# Exploring a nanobody against a ProQ/FINO family protein

The target is a ProQ/FINO family protein from Morganellaceae.

Target sequence: PRPKKNKAASAAKPPVPVKKTKVSEPSAVKPEKVPVPPTPPKKRMNIIEALGIITRYWPELFPDGQLRPMKIGLKEDLHLDRKVRELPVSVRTLTRCLSSVSYAGDYRLTVVAGAARYDKDGQPCGTVTPEEEADSVKRLEKLRKRQAKGKA

Starting nanobody, numbered sequentially: QVQLVESGGGLVQAGGSLRLSCAASGRTSDISAMAWFRQAPGKEREFVAAVRIFLPPNYADSVKGRFTISRDNAKNTVFLQMNSLKPEDTAVYYCAATEMWIRGFNEGEFDYWGQGTQVTVSS

Backbone model:
């Protein structure tokens, strides 16, 4: 478990915004950090948090929180839609959400040749190719090796 | 160290329904998939249904439309609602679980198994 990611310097960023409501800690124990305030390592957004944010603004993309292949170019579409609709989610947060989903083992399981891809409105938009499935299998095998290693 | 306990089996007339439960205990936070398998006398154990987190359920062709798998995440419990039961569904039903991300539902993909619950469907 990492020490607290402080907001030191310019890059201090707020922690997870979605969870701040009820469970904020009243005072965090301050770690004994060296005075040089490097940018603290950023916590990787977990997939539950990422899906919560994505489905709040684009509920038809992953109905009922179920993952499925995303349209090629969807990242660009969502950033544009965010800007046009003036959604209260930052570019950085949206990028982190999409990265969390894209690289998740659970997401890789959906990328099977012939499966439909879906746009932000839940409409089919393209199909997974065999080459895309092969890449997904390679990524999934790397993740499975890490799972097995972490269990040993 | 995950323990699986099935319940809900029994004797039922053809056309009837049963609901099986599988309660998982122990280190359940890392379970990525849970499944039901069944084994009829003299036959190999076969896949019935599975649920993986964030994905739709999967079913063997022989049970599609009749069986529904569901999961109660709060209790780490998986259910199998079996409707329109046929004598061919008679088997010992086993709950299985794995921590690995799996693409297929061969029994070798599952690390943890229950002891099974008997379902008997009479004509």
């Amino acid at each position: 478990p990492r020490p607290k990611k402080n907001k030191a310097a310019s890059a201090a960023k707020p922690p997870v915004p979605v969870k701040k409501t009820k469970v904020s800690e009243p005072s965090a124990v301050k770690p004994e950090k060296v005075p040089v305030p490097p940018t603290p390592p950023k916590k990787r957004m977990n997939i539950i948090e990422a899906l919560g944010i994505i489905t709040r603004y684009w509920p038809e993309l992953f109905p009922d929180g179920q993952l499925r292949p995303m349209k090629i170019g969807l990242k660009e579409d969502l950033h544009l839609d965010r800007k046009v609709r003036e959604l209260p989610v930052s570019v950085r947060t949206l990028t982190r959400c999409l990265s969390s989903v894209s690289y998740a083992g659970d997401y890789r399981l959906t990328v099977v040749a012939g499966a439909a891809r879906y746009d932000k409105d839940g409409q089919p938009c393209g199909t997974v190719t065999p080459e895309e499935e092969a890449d997904s299998v390679k990524r999934l095998e790397k993740l499975r090796k890490r799972q097995a290693k972490g269990k040993a | 160290q995950v323990q699986l306990v099935e319940s809900g089996g029994g004797l039922v007339q053809a056309g009837g329904s049963l609901r099986l439960s599988c309660a998982a205990s122990g280190r359940t936070s890392d379970i990525s998939a849970m499944a039901w398998f069944r084994q009829a006398p003299g036959k190999e154990r076969e896949f019935v249904a599975a649920v993986r987190i964030f994905l739709p359920p999967n079913y063997a062709d022989s049970v599609k439309g009749r069986f529904t798998i569901s999961r109660d995440n709060a209790k780490n419990t998986v259910f199998l609602q079996m409707n329109s039961l046929k004598p061919e569904d008679t088997a010992v039903y086993y709950c299985a679980a794995t921590e690995m991300w799996i693409r297929g539902f061969n029994e070798g993909e599952f690390d943890y198994w229950g002891q099974g619950t008997q379902v008997t469907v009479s004509s």

All structures and binding effects described here are predictions; none come from measurements.

## Tyrosine in place of Phe54, arginine in place of Ile102, serine in place of Arg103

Problem: Would you expect these replacements to loosen the binder's hold?

Solution: Yes, the predicted hold loosens greatly. Binder position 103 loses its salt bridge to target Glu133 and its packing against Leu140, while Tyr54 leaves target Ile48. The binder's Trp101 also loses backbone hydrogen bonds, so the damage reaches beyond the replaced residues.

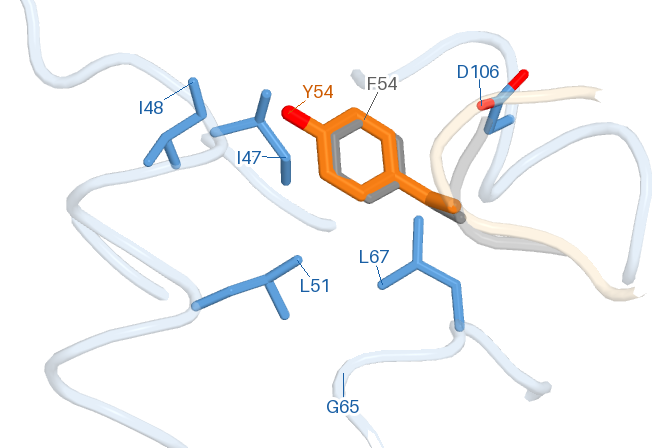
Tyrosine (orange) in place of Phe54 (gray), with target Ile48, Leu67 and Asp106 (blue). Each close-up shows one of several predicted models, with close polar atoms joined by dashes; only those that persist from model to model count as bonds in the text.

## Threonine in place of Phe54, glutamine in place of Pro56, tyrosine in place of Trp101

Problem: How would this trio change engagement with the target?

Solution: Modelled engagement weakens sharply, and no reliable pose emerges. Phe54 and Trp101 each cover a largely hydrophobic target patch; shrinking both may cost too much, though glutamine could contribute.

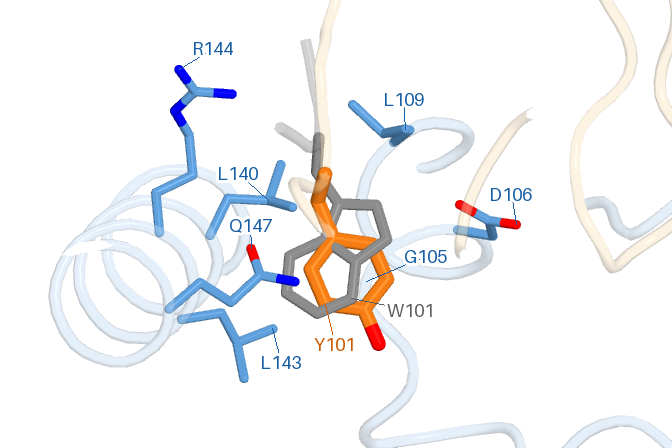
Tyrosine in place of Trp101, with target Leu109, Leu140 and Leu143.

## Glutamate in place of Phe54, asparagine in place of Pro56, methionine in place of Ile102

Problem: With these replacements, would the complex be more or less stable?

Solution: Far less stable, by prediction, with no convincing placement. Glutamate plausibly suits Phe54's site poorly, bringing negative charge beside the target's Leu51, Leu67 and acidic Asp106.

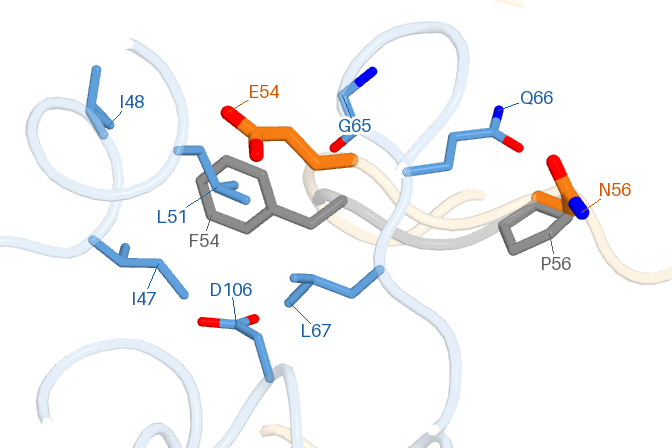
Glutamate in place of Phe54 and asparagine in place of Pro56, overlaid on the earlier pose near target Gln66, Leu67 and Asp106.

## Tyrosine in place of Phe54, glutamine in place of Glu99, glycine in place of Arg103

Problem: For binding, is this design an upgrade or a downgrade?

Solution: A large predicted downgrade, with an uncertain pose. It removes the charges that pair with target Lys151 and Glu133, and glycine may make the binder's CDR3 loop floppier.

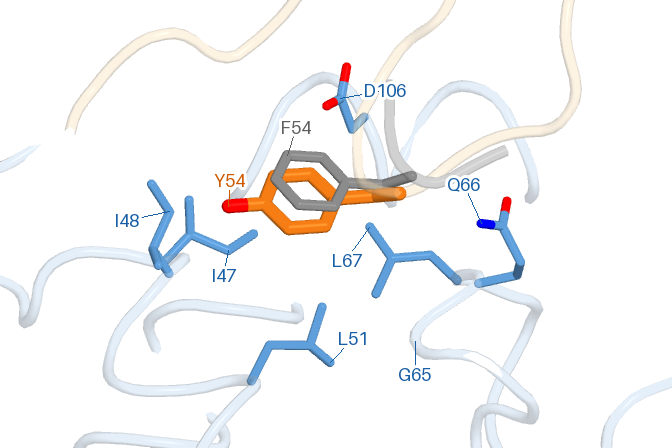
Tyrosine in place of Phe54, with target Ile47, Leu51 and Leu67.

## Glutamine in place of Leu55, glutamate in place of Pro56, glycine in place of Arg103

Problem: How would you summarise the consequence for binding?

Solution: Computed binding is much reduced, and the binder finds no clear position. Replacing the side chains that rest against target Leu109, Thr110 and Leu140 may strip support from both binding loops.

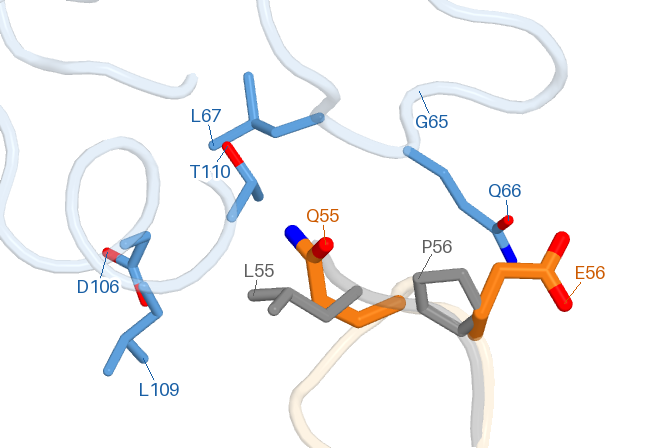
Glutamine in place of Leu55 and glutamate in place of Pro56, overlaid on the earlier pose near target Gln66, Leu109 and Thr110.

## Tyrosine in place of Trp101

Problem: Would you expect this replacement alone to loosen the hold?

Solution: No, the predicted hold is about unchanged. Tyrosine loses the hydrogen bond to target Asp106 but keeps tryptophan's packing partners and backbone hydrogen bonds, suggesting that these matter more.

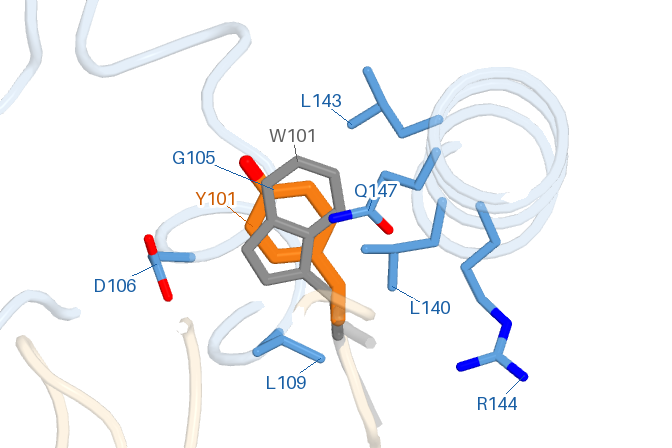
Tyrosine in place of Trp101, with target Asp106, Leu140 and Gln147.

## Tyrosine in place of Phe54

Problem: How would adding just this hydroxyl change engagement?

Solution: Modelled engagement stays about level. The ring loses target Ile48 but retains its other neighbours and the backbone hydrogen bond to target Leu67. Tyrosine alone therefore does not explain the earlier losses.

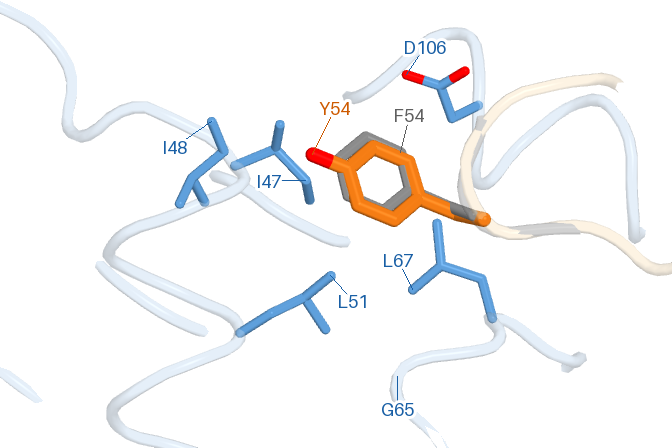
Tyrosine in place of Phe54, with target Ile48, Leu51 and Leu67.

## Arginine in place of Ile53

Problem: If arginine goes in here, is the complex more or less stable?

Solution: More stable, by prediction. Isoleucine only grazes target Asp106, whereas arginine forms a salt bridge with it. That charge pairing apparently outweighs binder Leu55's lost contact with target Thr110. This supersedes the starting sequence as the working design.

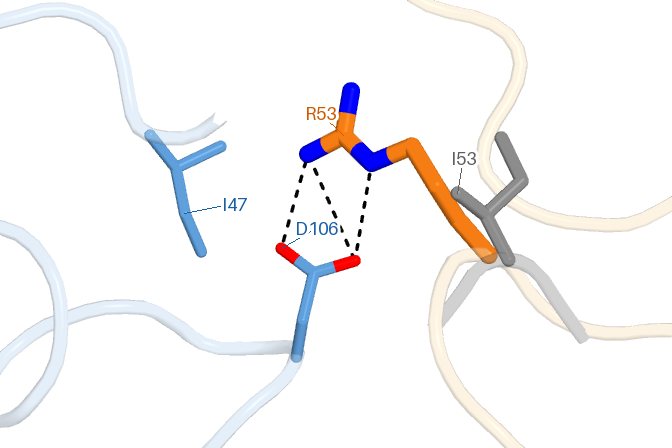
Arginine in place of Ile53, with target Ile47 and Asp106.

## Isoleucine in place of Arg53, leucine in place of Phe54, glycine in place of Leu55

Problem: Is this an upgrade or a downgrade on the working design?

Solution: A steep predicted downgrade, without a trustworthy pose. Isoleucine cannot form the salt bridge to target Asp106, and glycine has no side chain to cover target Leu109; both probably contribute.

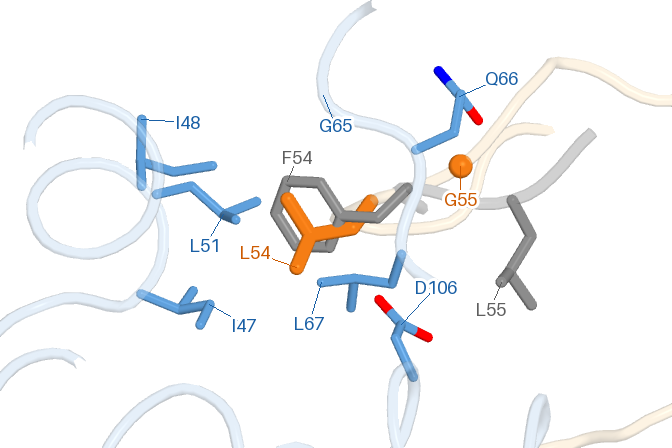
Leucine in place of Phe54 and glycine in place of Leu55, with target Leu51, Leu67 and Asp106.

## Leucine in place of Phe54

Problem: What is the binding consequence of this replacement alone?

Solution: Computed binding is essentially unaltered. Leucine reaches the same target residues and keeps the backbone bond to Leu67, so this patch seems not to require an aromatic ring. The working design keeps Phe54.

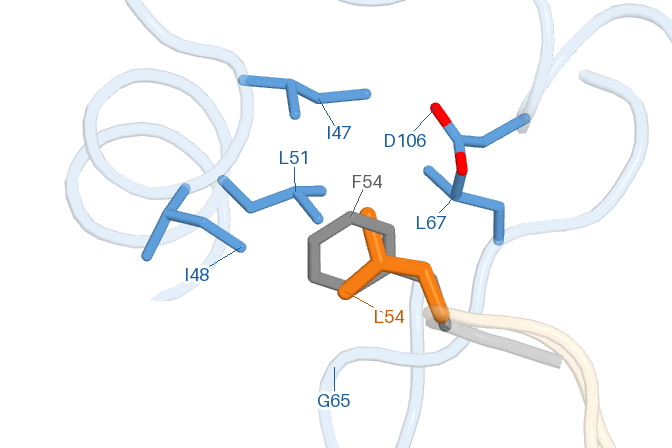
Leucine in place of Phe54, with target Ile47, Ile48, Leu51 and Leu67.

## Asparagine in place of Phe54, glutamine in place of both Glu99 and Glu109

Problem: Would you expect these amides to loosen the hold?

Solution: Yes, the predicted hold is far looser. Small, polar Asn54 loses target Ile47, Ile48 and Asp106, while neutral Gln109 gives up the salt bridge to target Arg144. Binder Asp111's bridge to target Lys151 also disappears.

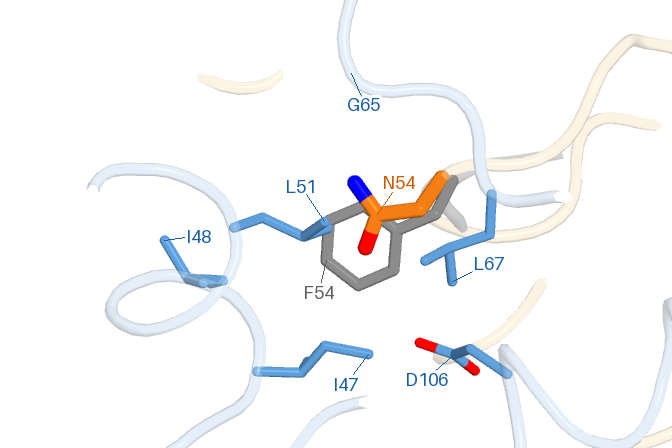
Asparagine in place of Phe54, with target Ile47, Ile48 and Leu67.

## Asparagine in place of Ser32

Problem: How would this CDR1 replacement change engagement?

Solution: Modelled engagement hardly moves. Serine has no steady contact, and asparagine merely brushes target Asp106 and Gln147. Binder Glu99 gains a salt bridge to target Lys151 without evident benefit, and Ser32 stays.

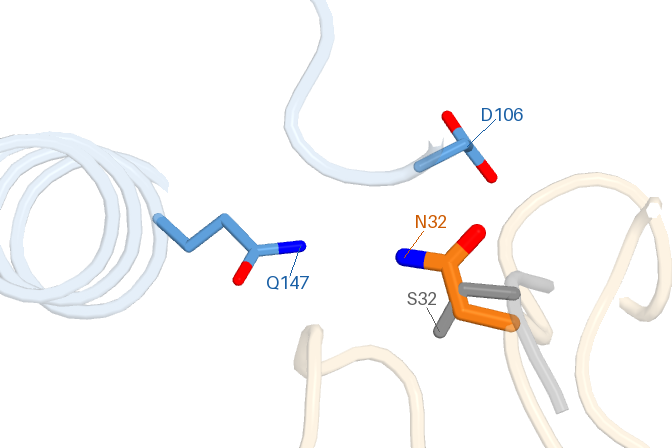
Asparagine in place of Ser32, with target Asp106 and Gln147.

## Histidine in place of Arg53

Problem: With histidine here, would the complex be more or less stable?

Solution: Much less stable, by prediction. Shorter and mostly uncharged, histidine loses the salt bridge to target Asp106. Contacts regained with target Thr110 and Glu133 do not compensate, which supports the importance of Arg53's charge and reach.

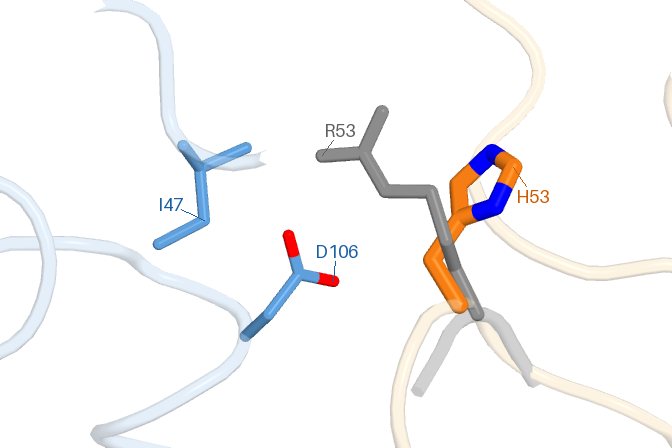
Histidine in place of Arg53, with target Ile47 and Asp106.

## Leucine in place of each of Arg52, Ile102 and Arg103

Problem: Are these leucines an upgrade or a downgrade?

Solution: A large predicted downgrade. Binder position 52 loses a glancing contact with target Leu109, and position 103 trades target Val137 for Arg144. These modest shifts do not explain so large a loss.

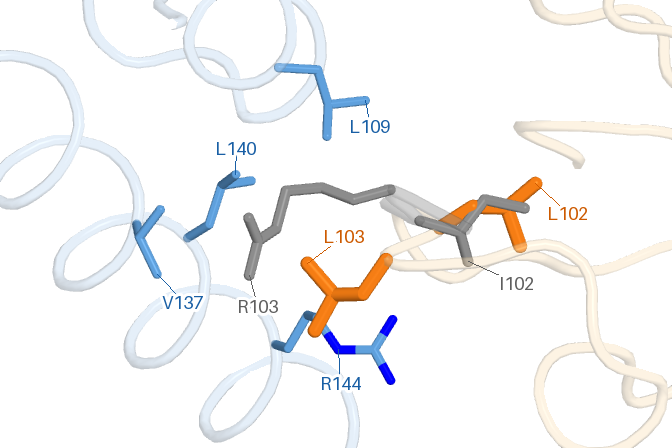
Leucine in place of Arg103 and Ile102, with target Val137, Leu140 and Arg144.

## Threonine in place of Phe54, aspartate in place of Met100, leucine in place of Arg103

Problem: How would you sum up this design's effect on binding?

Solution: Computed binding is greatly reduced. Thr54 loses target Ile47 and Ile48, Asp100 leaves target Arg144, and Leu103 no longer covers target Val137 and Leu140. Arg53's salt bridge also breaks. New hydrogen bonds to target Asp106 and Gln147 appear to be poor compensation.

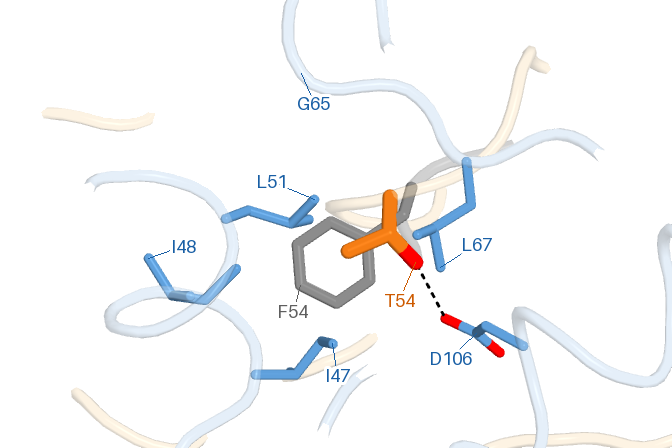
Threonine in place of Phe54, with target Ile47, Ile48 and Asp106.

## Leucine in place of Arg52, threonine in place of Met100, glutamate in place of Asp111

Problem: Would you expect this combination to loosen the hold?

Solution: Yes, the predicted hold loosens sharply. Glu111 preserves the bridge to target Lys151, but Thr100 loses target Gln147 and Arg103 loses target Val137. Both designs lacking Arg52 fare badly, hinting at a role its contacts do not show, though neither isolates it.

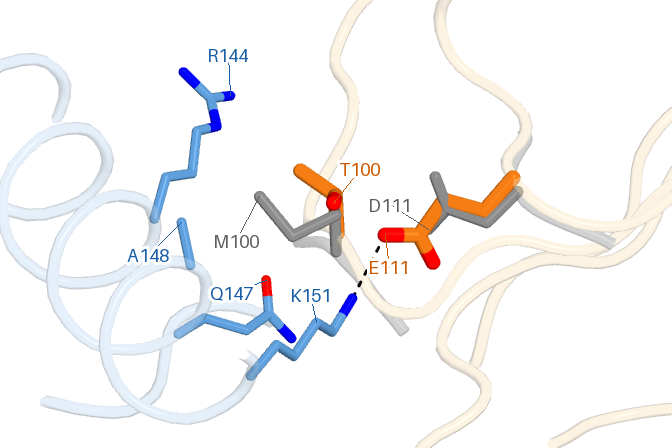
Threonine in place of Met100 and glutamate in place of Asp111, with target Arg144, Gln147 and Lys151.

## Serine in place of Asp30, leucine in place of Phe54, tyrosine in place of Trp101

Problem: How would these replacements together change engagement?

Solution: Modelled engagement strengthens, and all three enter the working design. Leu54 and Tyr101 preserve their predecessors' packing and backbone bonds, although Tyr101 lacks the hydrogen bond to target Asp106. Each is roughly neutral when tried alone, and binder position 30 has no steady contact before or after, so the contacts leave the gain unexplained.

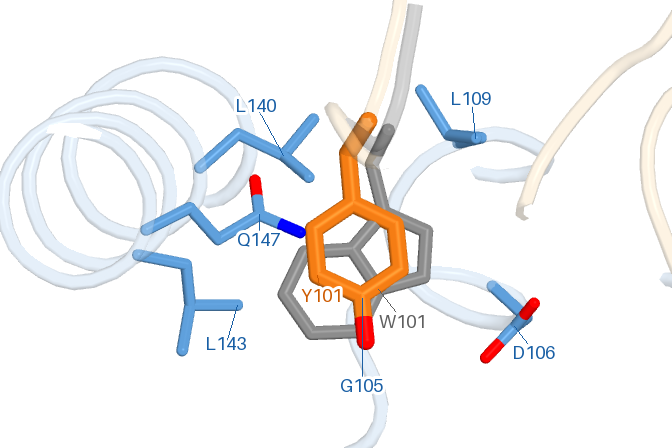
Tyrosine in place of Trp101, with target Leu109, Leu140 and Leu143.

## What the predictions favor

The best design carries Ser30, Arg53, Leu54 and Tyr101. Its interface is confidently modelled, and its predicted binding is far better than the start's.

Final sequence: QVQLVESGGGLVQAGGSLRLSCAASGRTSSISAMAWFRQAPGKEREFVAAVRRLLPPNYADSVKGRFTISRDNAKNTVFLQMNSLKPEDTAVYYCAATEMYIRGFNEGEFDYWGQGTQVTVSS

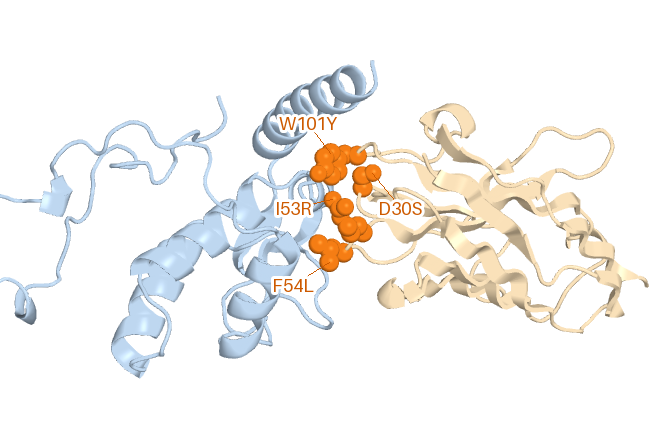
The final complex, with the target pale blue, the binder pale orange and side chains that differ from the start as orange spheres.

The predictions favor two hydrophobic anchors on the binder. Position 54 takes leucine, phenylalanine or tyrosine against target Ile47, Leu51 and Leu67, with a backbone hydrogen bond to Leu67. Position 101 takes tyrosine or tryptophan against target Leu109, Leu140 and Leu143.

Around them, the predictions favor complementary charges: most clearly Arg53 opposite target Asp106, along with acidic residues at binder positions 109 and 111 opposite target Arg144 and Lys151. The binder's Leu55, Met100 and Arg103 add packing.

Avoid giving up Arg53. Small polar or acidic residues at binder position 54, and replacements of Arg52, Leu55, Pro56, Met100 or Arg103, also look unfavorable, although that evidence comes only from combined replacements.